Side-chain replacements in a minibinder for adenylate kinase

The target is a bacterial adenylate kinase, with the sequence: MPDLVCFVGCMGSGKDYQSKLLIENGFKLINIGDSLREMAWDILGWKPNNDEEYEEFKKKNLISCEGLIHQELSGRQFLQNLGTQAIRKRFPDFWIELWKNKVSKELSRGSNIVCSDIRFLKEVEVAINISSNAKIIFCNYKSERYNCTDKHESEQLAQKILSDGFNDLDLVSHQYIKALL

The minibinder starts as: FEDSILKFLKRNLDPDQKRHLLSRYDGDDDDDDDDDDDDDLFQKFAELFAEALEEFMEEFLFKK

Backbone model:
Amino acid sequence: MPDLVCFVGCMGSGKDYQSKLLIENGFKLINIGDSLREMAWDILGWKPNNDEEYEEFKKKNLISCEGLIHQELSGRQFLQNLGTQAIRKRFPDFWIELWKNKVSKELSRGSNIVCSDIRFLKEVEVAINISSNAKIIFCNYKSERYNCTDKHESEQLAQKILSDGFNDLDLVSHQYIKALL
Amino acid sequence: FEDSILKFLKRNLDPDQKRHLLSRYDGDDDDDDDDDDDDDLFQKFAELFAEALEEFMEEFLFKK
């Protein structure tokens, strides 16, 4: 039975590091944000060739492309507004449904899947409904970039898990998740 | 722009997902109770999706 592993944790808590270890052991990374980025690249007619170009895109202000932009808008703001204001506001389940479909197809092919960008309780609910073998793992390694004090709604699930006494790399049971629903 | 979005939607969505997403978007149904086939459902979804993206583009990219 293939594994679905989902890491949950505050910013800088080691989710990407743990995901990299699984990828090196044959897991396929499928993140919720993958489809948002795919749509963004289609809209822009451009995509980064590597992580460095992606990070530069997020920092830079987008400049008018064929007369499109007259305001300062960073690549990060473009992605956030596309994901939230344009789409999730009108289609609340859009991104998680695309993720569910991709993950379900790969699991049926026998692939082990890792996801490192779970943020909301609804996303964990979808994950445990995809597979009874889904493993939700709390990350709380305190890197230099660690921050668990942000009040943004996307940080609330990780903060709740922390406040309930979970330690780094603890398994978060399906029963615990269902009690939060 | 619309052509790219249509390709994205065709590439990424199954028929069951389109129906689910539409059921959440608009709760006010027309009294014409025709069962839509997959092509009609796709067209309805694509129209609503394009409207949402057009609003986004006008508000954030095409400053008036």

None of these binders has been made or tested, so all structures and effects on binding are predictions.

The first mutant carries Ser23Ala and Ala52Ser in the binder, and modelling places it about level with the starting design. Neither sequence settles into a reliable position on the target, so no contacts can be compared. The starting design remains the best design so far.

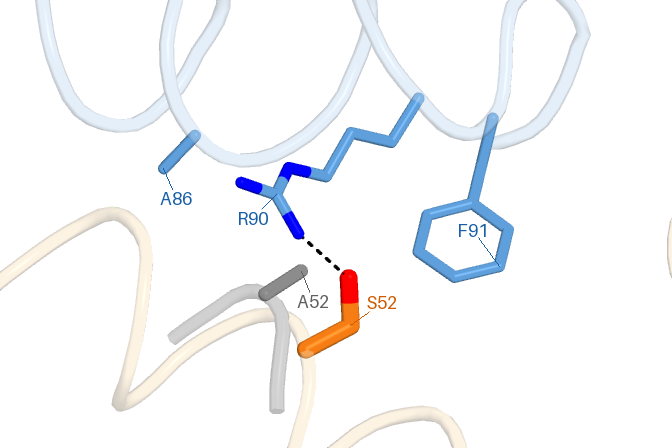
Ala52Ser near target Ala86, Arg90 and Phe91, with the old side chain gray, the new one orange and target residues blue. In every panel, a dashed line is a polar contact in that particular model; a bond that most other predictions lack is treated as absent in the text.

Given Leu61Ala, predicted binding stays about level. Shortening this side chain in the binder's third helix leaves the binding mode unresolved, and the replacement is dropped.

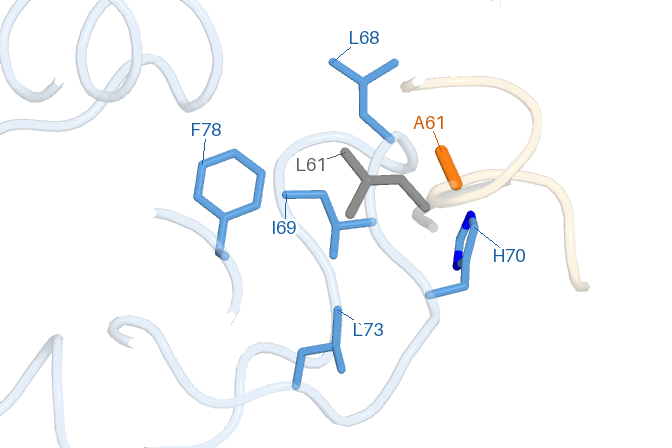
Leu61Ala near target Leu68, Ile69 and Phe78.

Leu9Val is computed to be roughly neutral for binding. A smaller, branched side chain in the first helix still yields no dependable complex, so leucine stays.

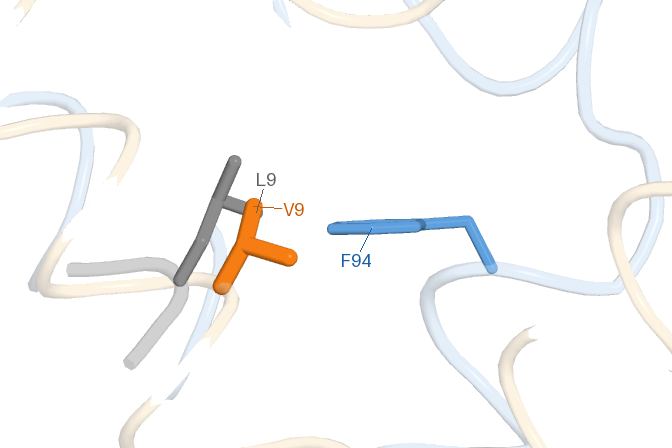
Leu9Val near target Phe94.

If the binder acquires Tyr25Asn, Phe45Met and Phe62Val, the complex is expected to be about as stable as before. With the placement still uncertain, this says little about the value of the aromatic rings removed. The mutant is set aside.

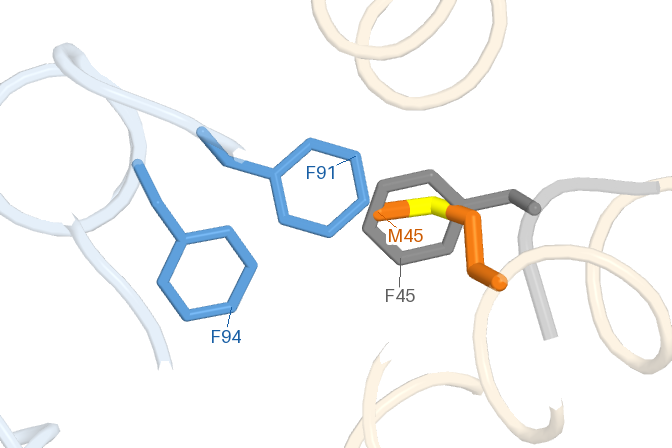
Phe45Met near target Phe91 and Phe94.

The predicted effect of Arg24Gln is stronger binding. The binder now takes a defined position, with Gln24 in its second helix resting against target Pro92 and Asp93 and hydrogen-bonding to both the side chain and backbone of Asp93. A shorter, neutral amide, able to donate and accept hydrogen bonds, may fit this loop better than arginine. This becomes the best design so far.

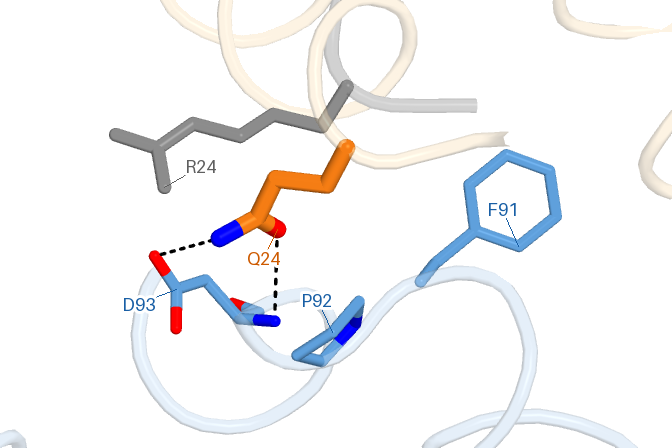
Arg24Gln near target Phe91, Pro92 and Asp93.

Leu21Phe with Asp36Leu is expected to make binding neither stronger nor weaker. Binder Leu21 lies against target Phe91, Asp93 and Phe94, and the new ring trades Asp93 for Glu97. Loop position 36 makes no lasting contact either way. The binder's first helix gains contacts around target Asp42 but loses others at Phe94 and Asn101, and its Gln17 loses a hydrogen bond to target Glu97. These shifts may cancel, and neither replacement is kept.

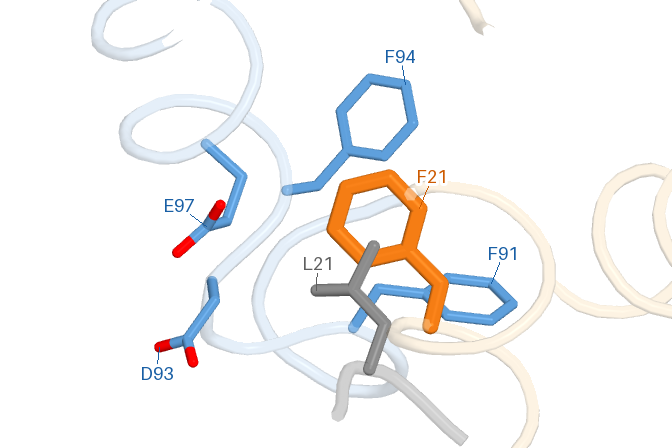
Leu21Phe near target Phe91, Asp93, Phe94 and Glu97.

Modelling places Phe1Tyr with Leu21Lys below the best design so far. Binder Phe1 had touched target Ile43, and Leu21 the aromatic pair Phe91 and Phe94, but the mutant has no reliable placement. Burying a charge against those rings is a plausible cause, although the tyrosine cannot be excluded. Both are discarded.

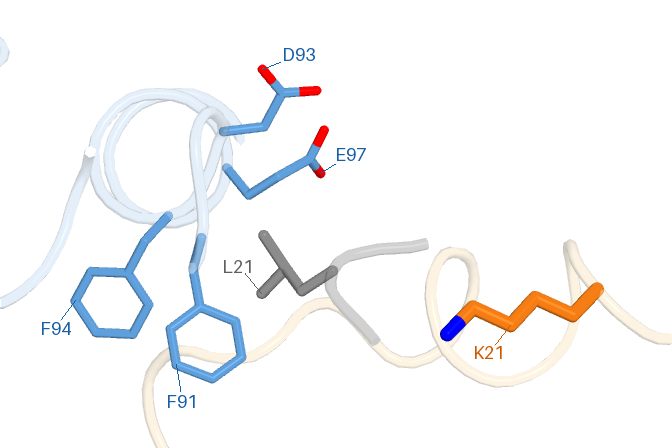
Leu21Lys, laid onto the earlier design's pose, near target Phe91, Asp93 and Phe94.

With Phe1Met, Phe8Arg and Phe60Asn, predicted binding rises sharply. Binder Met1 retains the contact with target Ile43 and adds Asp42. Position 8 gives up packing against target Leu98, which binder Leu9 now covers, and forms a salt bridge with Asp42. Asn60 stays against target Leu73, loses a backbone hydrogen bond to His70, and hydrogen-bonds to Asn81, which phenylalanine merely touched. Pairing polar groups with polar partners probably helps, even as some packing at target Ile87 and Phe91 is lost. The replacements cannot be credited separately, and all are carried forward.

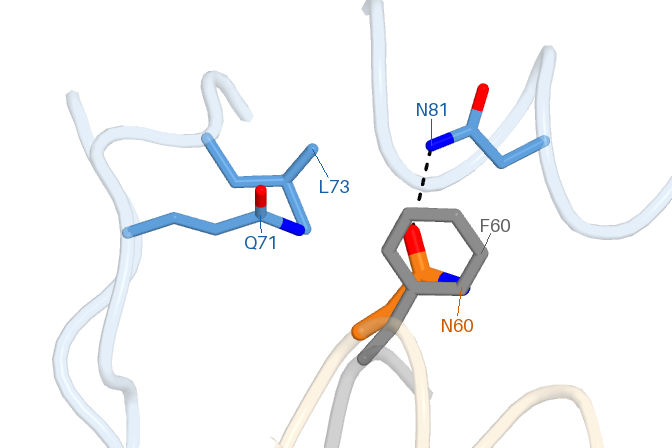
Phe60Asn near target Gln71, Leu73 and Asn81.

Phe45Met with Phe62Ile is a predicted loss for binding. Binder Phe45 sits against target Phe91 and Phe94, whereas methionine only grazes Phe91. Position 62 moves from target Leu68 to Ile69 and His70. The lost ring-to-ring packing may explain the decline, though the replacements are not separated here. Both phenylalanines stay.

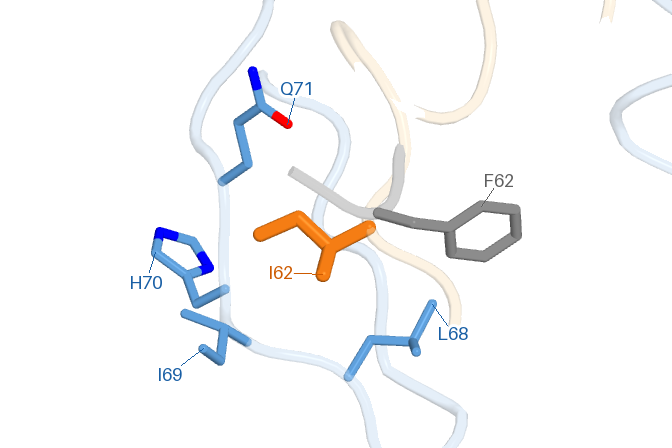
Phe62Ile near target Leu68, Ile69 and His70.

Should the binder acquire Ala52Val and Leu61Val, the modelled complex becomes more stable. In the third helix, Val52 adds target Ala86 to alanine's contact with Arg90, perhaps filling a small gap. Val61 keeps leucine's contact with target Phe78 but loses the packing and backbone hydrogen bond at Ile69, so its contacts offer no evident reason for a gain. The pair is adopted.

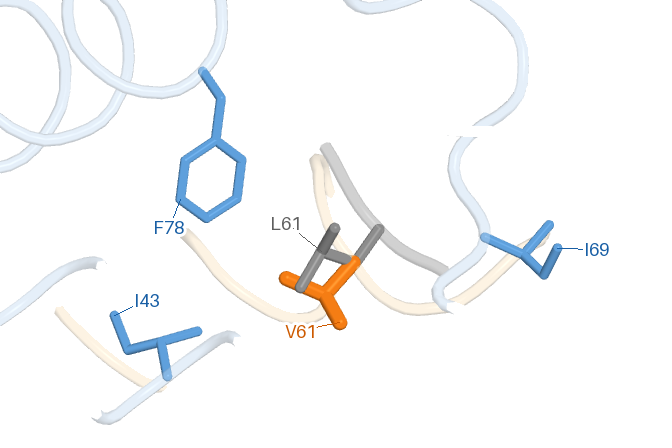
Leu61Val near target Ile43, Ile69 and Phe78.

The likely effect of Met1Phe, Ala46Leu and Val61Ile is a large drop in predicted binding. Binder position 1 still meets target Asp42 and Ile43, position 61 still meets Phe78, and position 46 has no steady partner. Elsewhere, binder His20 parts from target Glu97, and binder Phe56 from target Ile43. The added bulk may shift the helices, but the contacts single out no cause. The mutant is dropped.

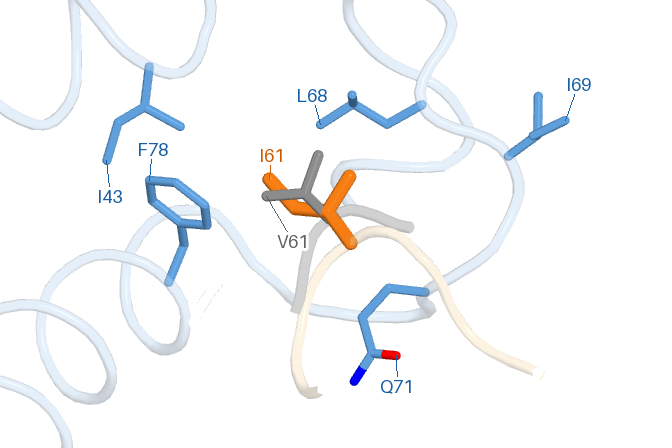
Val61Ile near target Ile43, Ile69 and Phe78.

There is reason to expect that Asn12Glu with Ala50Ile strengthens binding. Binder position 12 hydrogen-bonds to target Asn101 through its backbone before and after, and position 50 makes no steady contact, so the contacts do not explain the gain. Glutamate generally favors a helix more than asparagine does, which could steady the binder. This is now the best design so far.

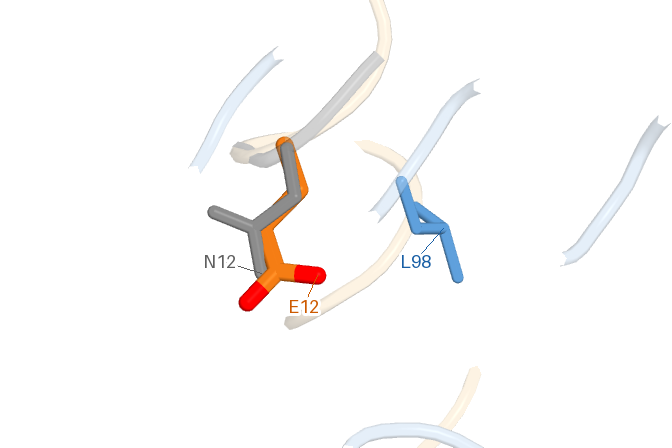
Asn12Glu near target Leu98.

Prediction places Leu21Met with Phe56Asn far below the best design so far, with no dependable binding mode. Binder Leu21 had covered target Phe91, Asp93 and Phe94, while Phe56 lay against Phe78, Asn81, Leu82 and Ala86. A small amide is probably a poor substitute for a ring on that largely nonpolar surface, though methionine may contribute too. Neither is retained.

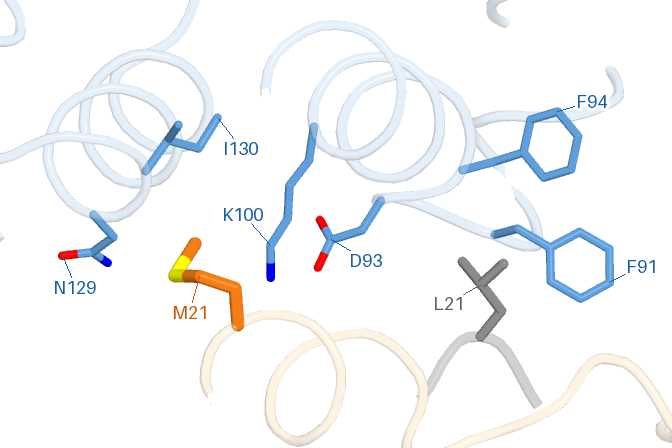
Leu21Met, laid onto the earlier design's pose, near target Phe91, Asp93 and Phe94.

Given Glu12Asp and Asp26Tyr, computed binding holds about level. The shorter acid preserves the backbone hydrogen bond to target Asn101, and binder loop position 26 has no persistent contact in either form. Binder Leu48 gains a contact with target Phe91 without clear benefit, and the best design so far stands.

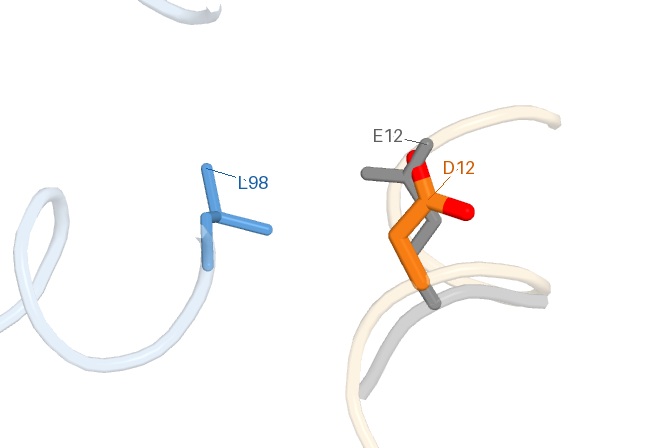
Glu12Asp near target Leu98.

Leu13Phe with Gln24His is a large predicted loss for binding. Binder Phe13 extends leucine's contact with target Leu98 to Phe94 and Glu97, but binder Gln17 loses its packing and its hydrogen bond to the backbone there at Glu97. His24 touches only target Pro92, giving up the hydrogen bonds to Asp93. Those polar losses may outweigh the extra packing, consistent with the earlier gain from glutamine alone. The mutant is discarded.

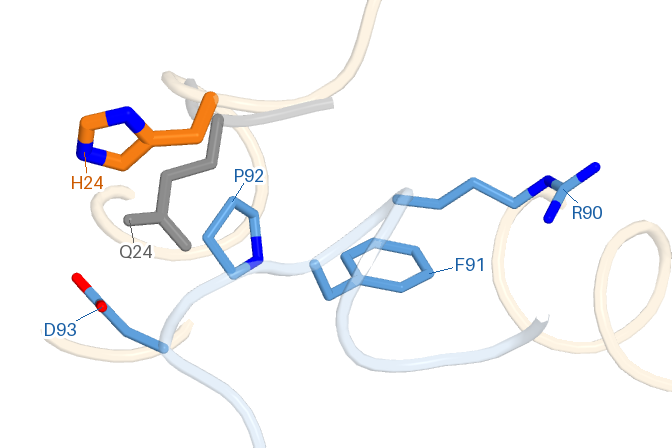
Gln24His near target Pro92 and Asp93.

Assuming the binder acquires Ile5Leu and Glu12Asp, the complex is predicted to be less stable. Binder Ile5 lies against target Met39 and Asp42, while leucine reaches only Met39. Asp12 keeps the backbone hydrogen bond and was tolerated earlier, so the altered shape at position 5 is the likelier cause. Both replacements are dropped.

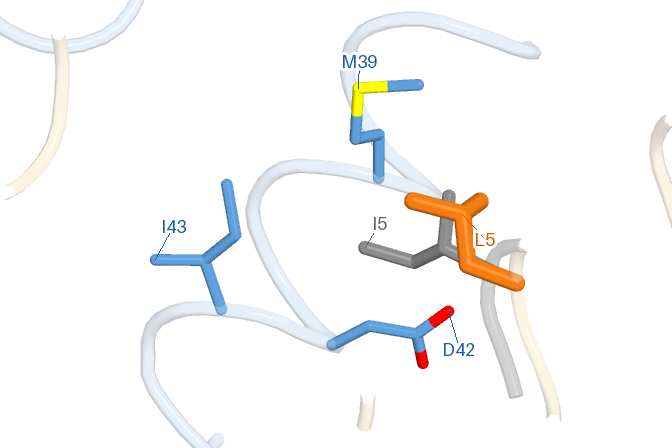
Ile5Leu near target Met39, Asp42 and Ile43.

The expected effect of Lys64Arg is that binding gets neither stronger nor weaker. Both residues put a positive charge at the binder's C-terminus, and neither holds a contact with the target. Lysine stays.

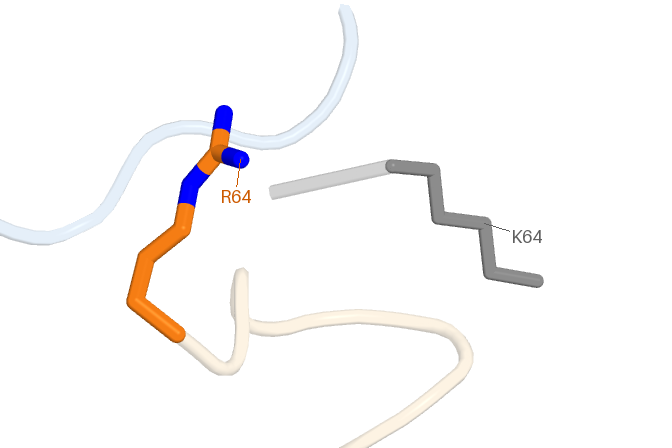
Lys64Arg, with the old binder laid onto the new pose and no target residue close enough to draw.

The best design overall carries Phe1Met, Phe8Arg, Asn12Glu, Arg24Gln, Ala50Ile, Ala52Val, Phe60Asn and Leu61Val. It is predicted to bind far better than the start, through a well-defined interface, and its sequence is: MEDSILKRLKRELDPDQKRHLLSQYDGDDDDDDDDDDDDDLFQKFAELFIEVLEEFMEENVFKK

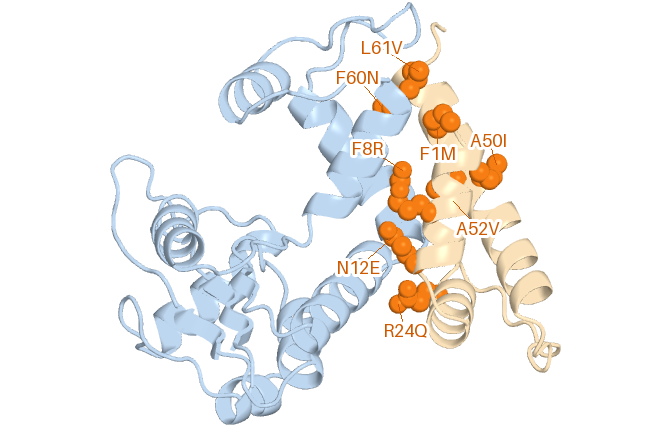
The final complex, with the target pale blue, the binder pale orange and side chains that differ from the start as orange spheres.

For this target, the predictions favor nonpolar packing bordered by matched polar groups. Binder Leu21, Phe45 and Phe49 cover target Phe91 and Phe94, with Leu9 and Leu13 against neighboring Leu98. Binder Phe56 supplies a ring for target Phe78 and Leu82, flanked by compact valines at 52 and 61. Binder Met1 and Ile5 cover the target helix bearing Met39 and Ile43.

Among polar contacts, the best-supported choice is glutamine at binder position 24, bonding to target Asp93. The modelled interface also pairs binder Arg8 with target Asp42, Glu55 with Arg90, Asn60 with Asn81, and Gln17 with Glu97 and Asn101.

The predictions disfavor lysine at binder position 21, histidine at 24, leucine at 5, and loss of the ring at 45 or 56, although each was examined alongside another replacement. Positions 26, 36 and 64 appear tolerant, and larger side chains bring no assured advantage.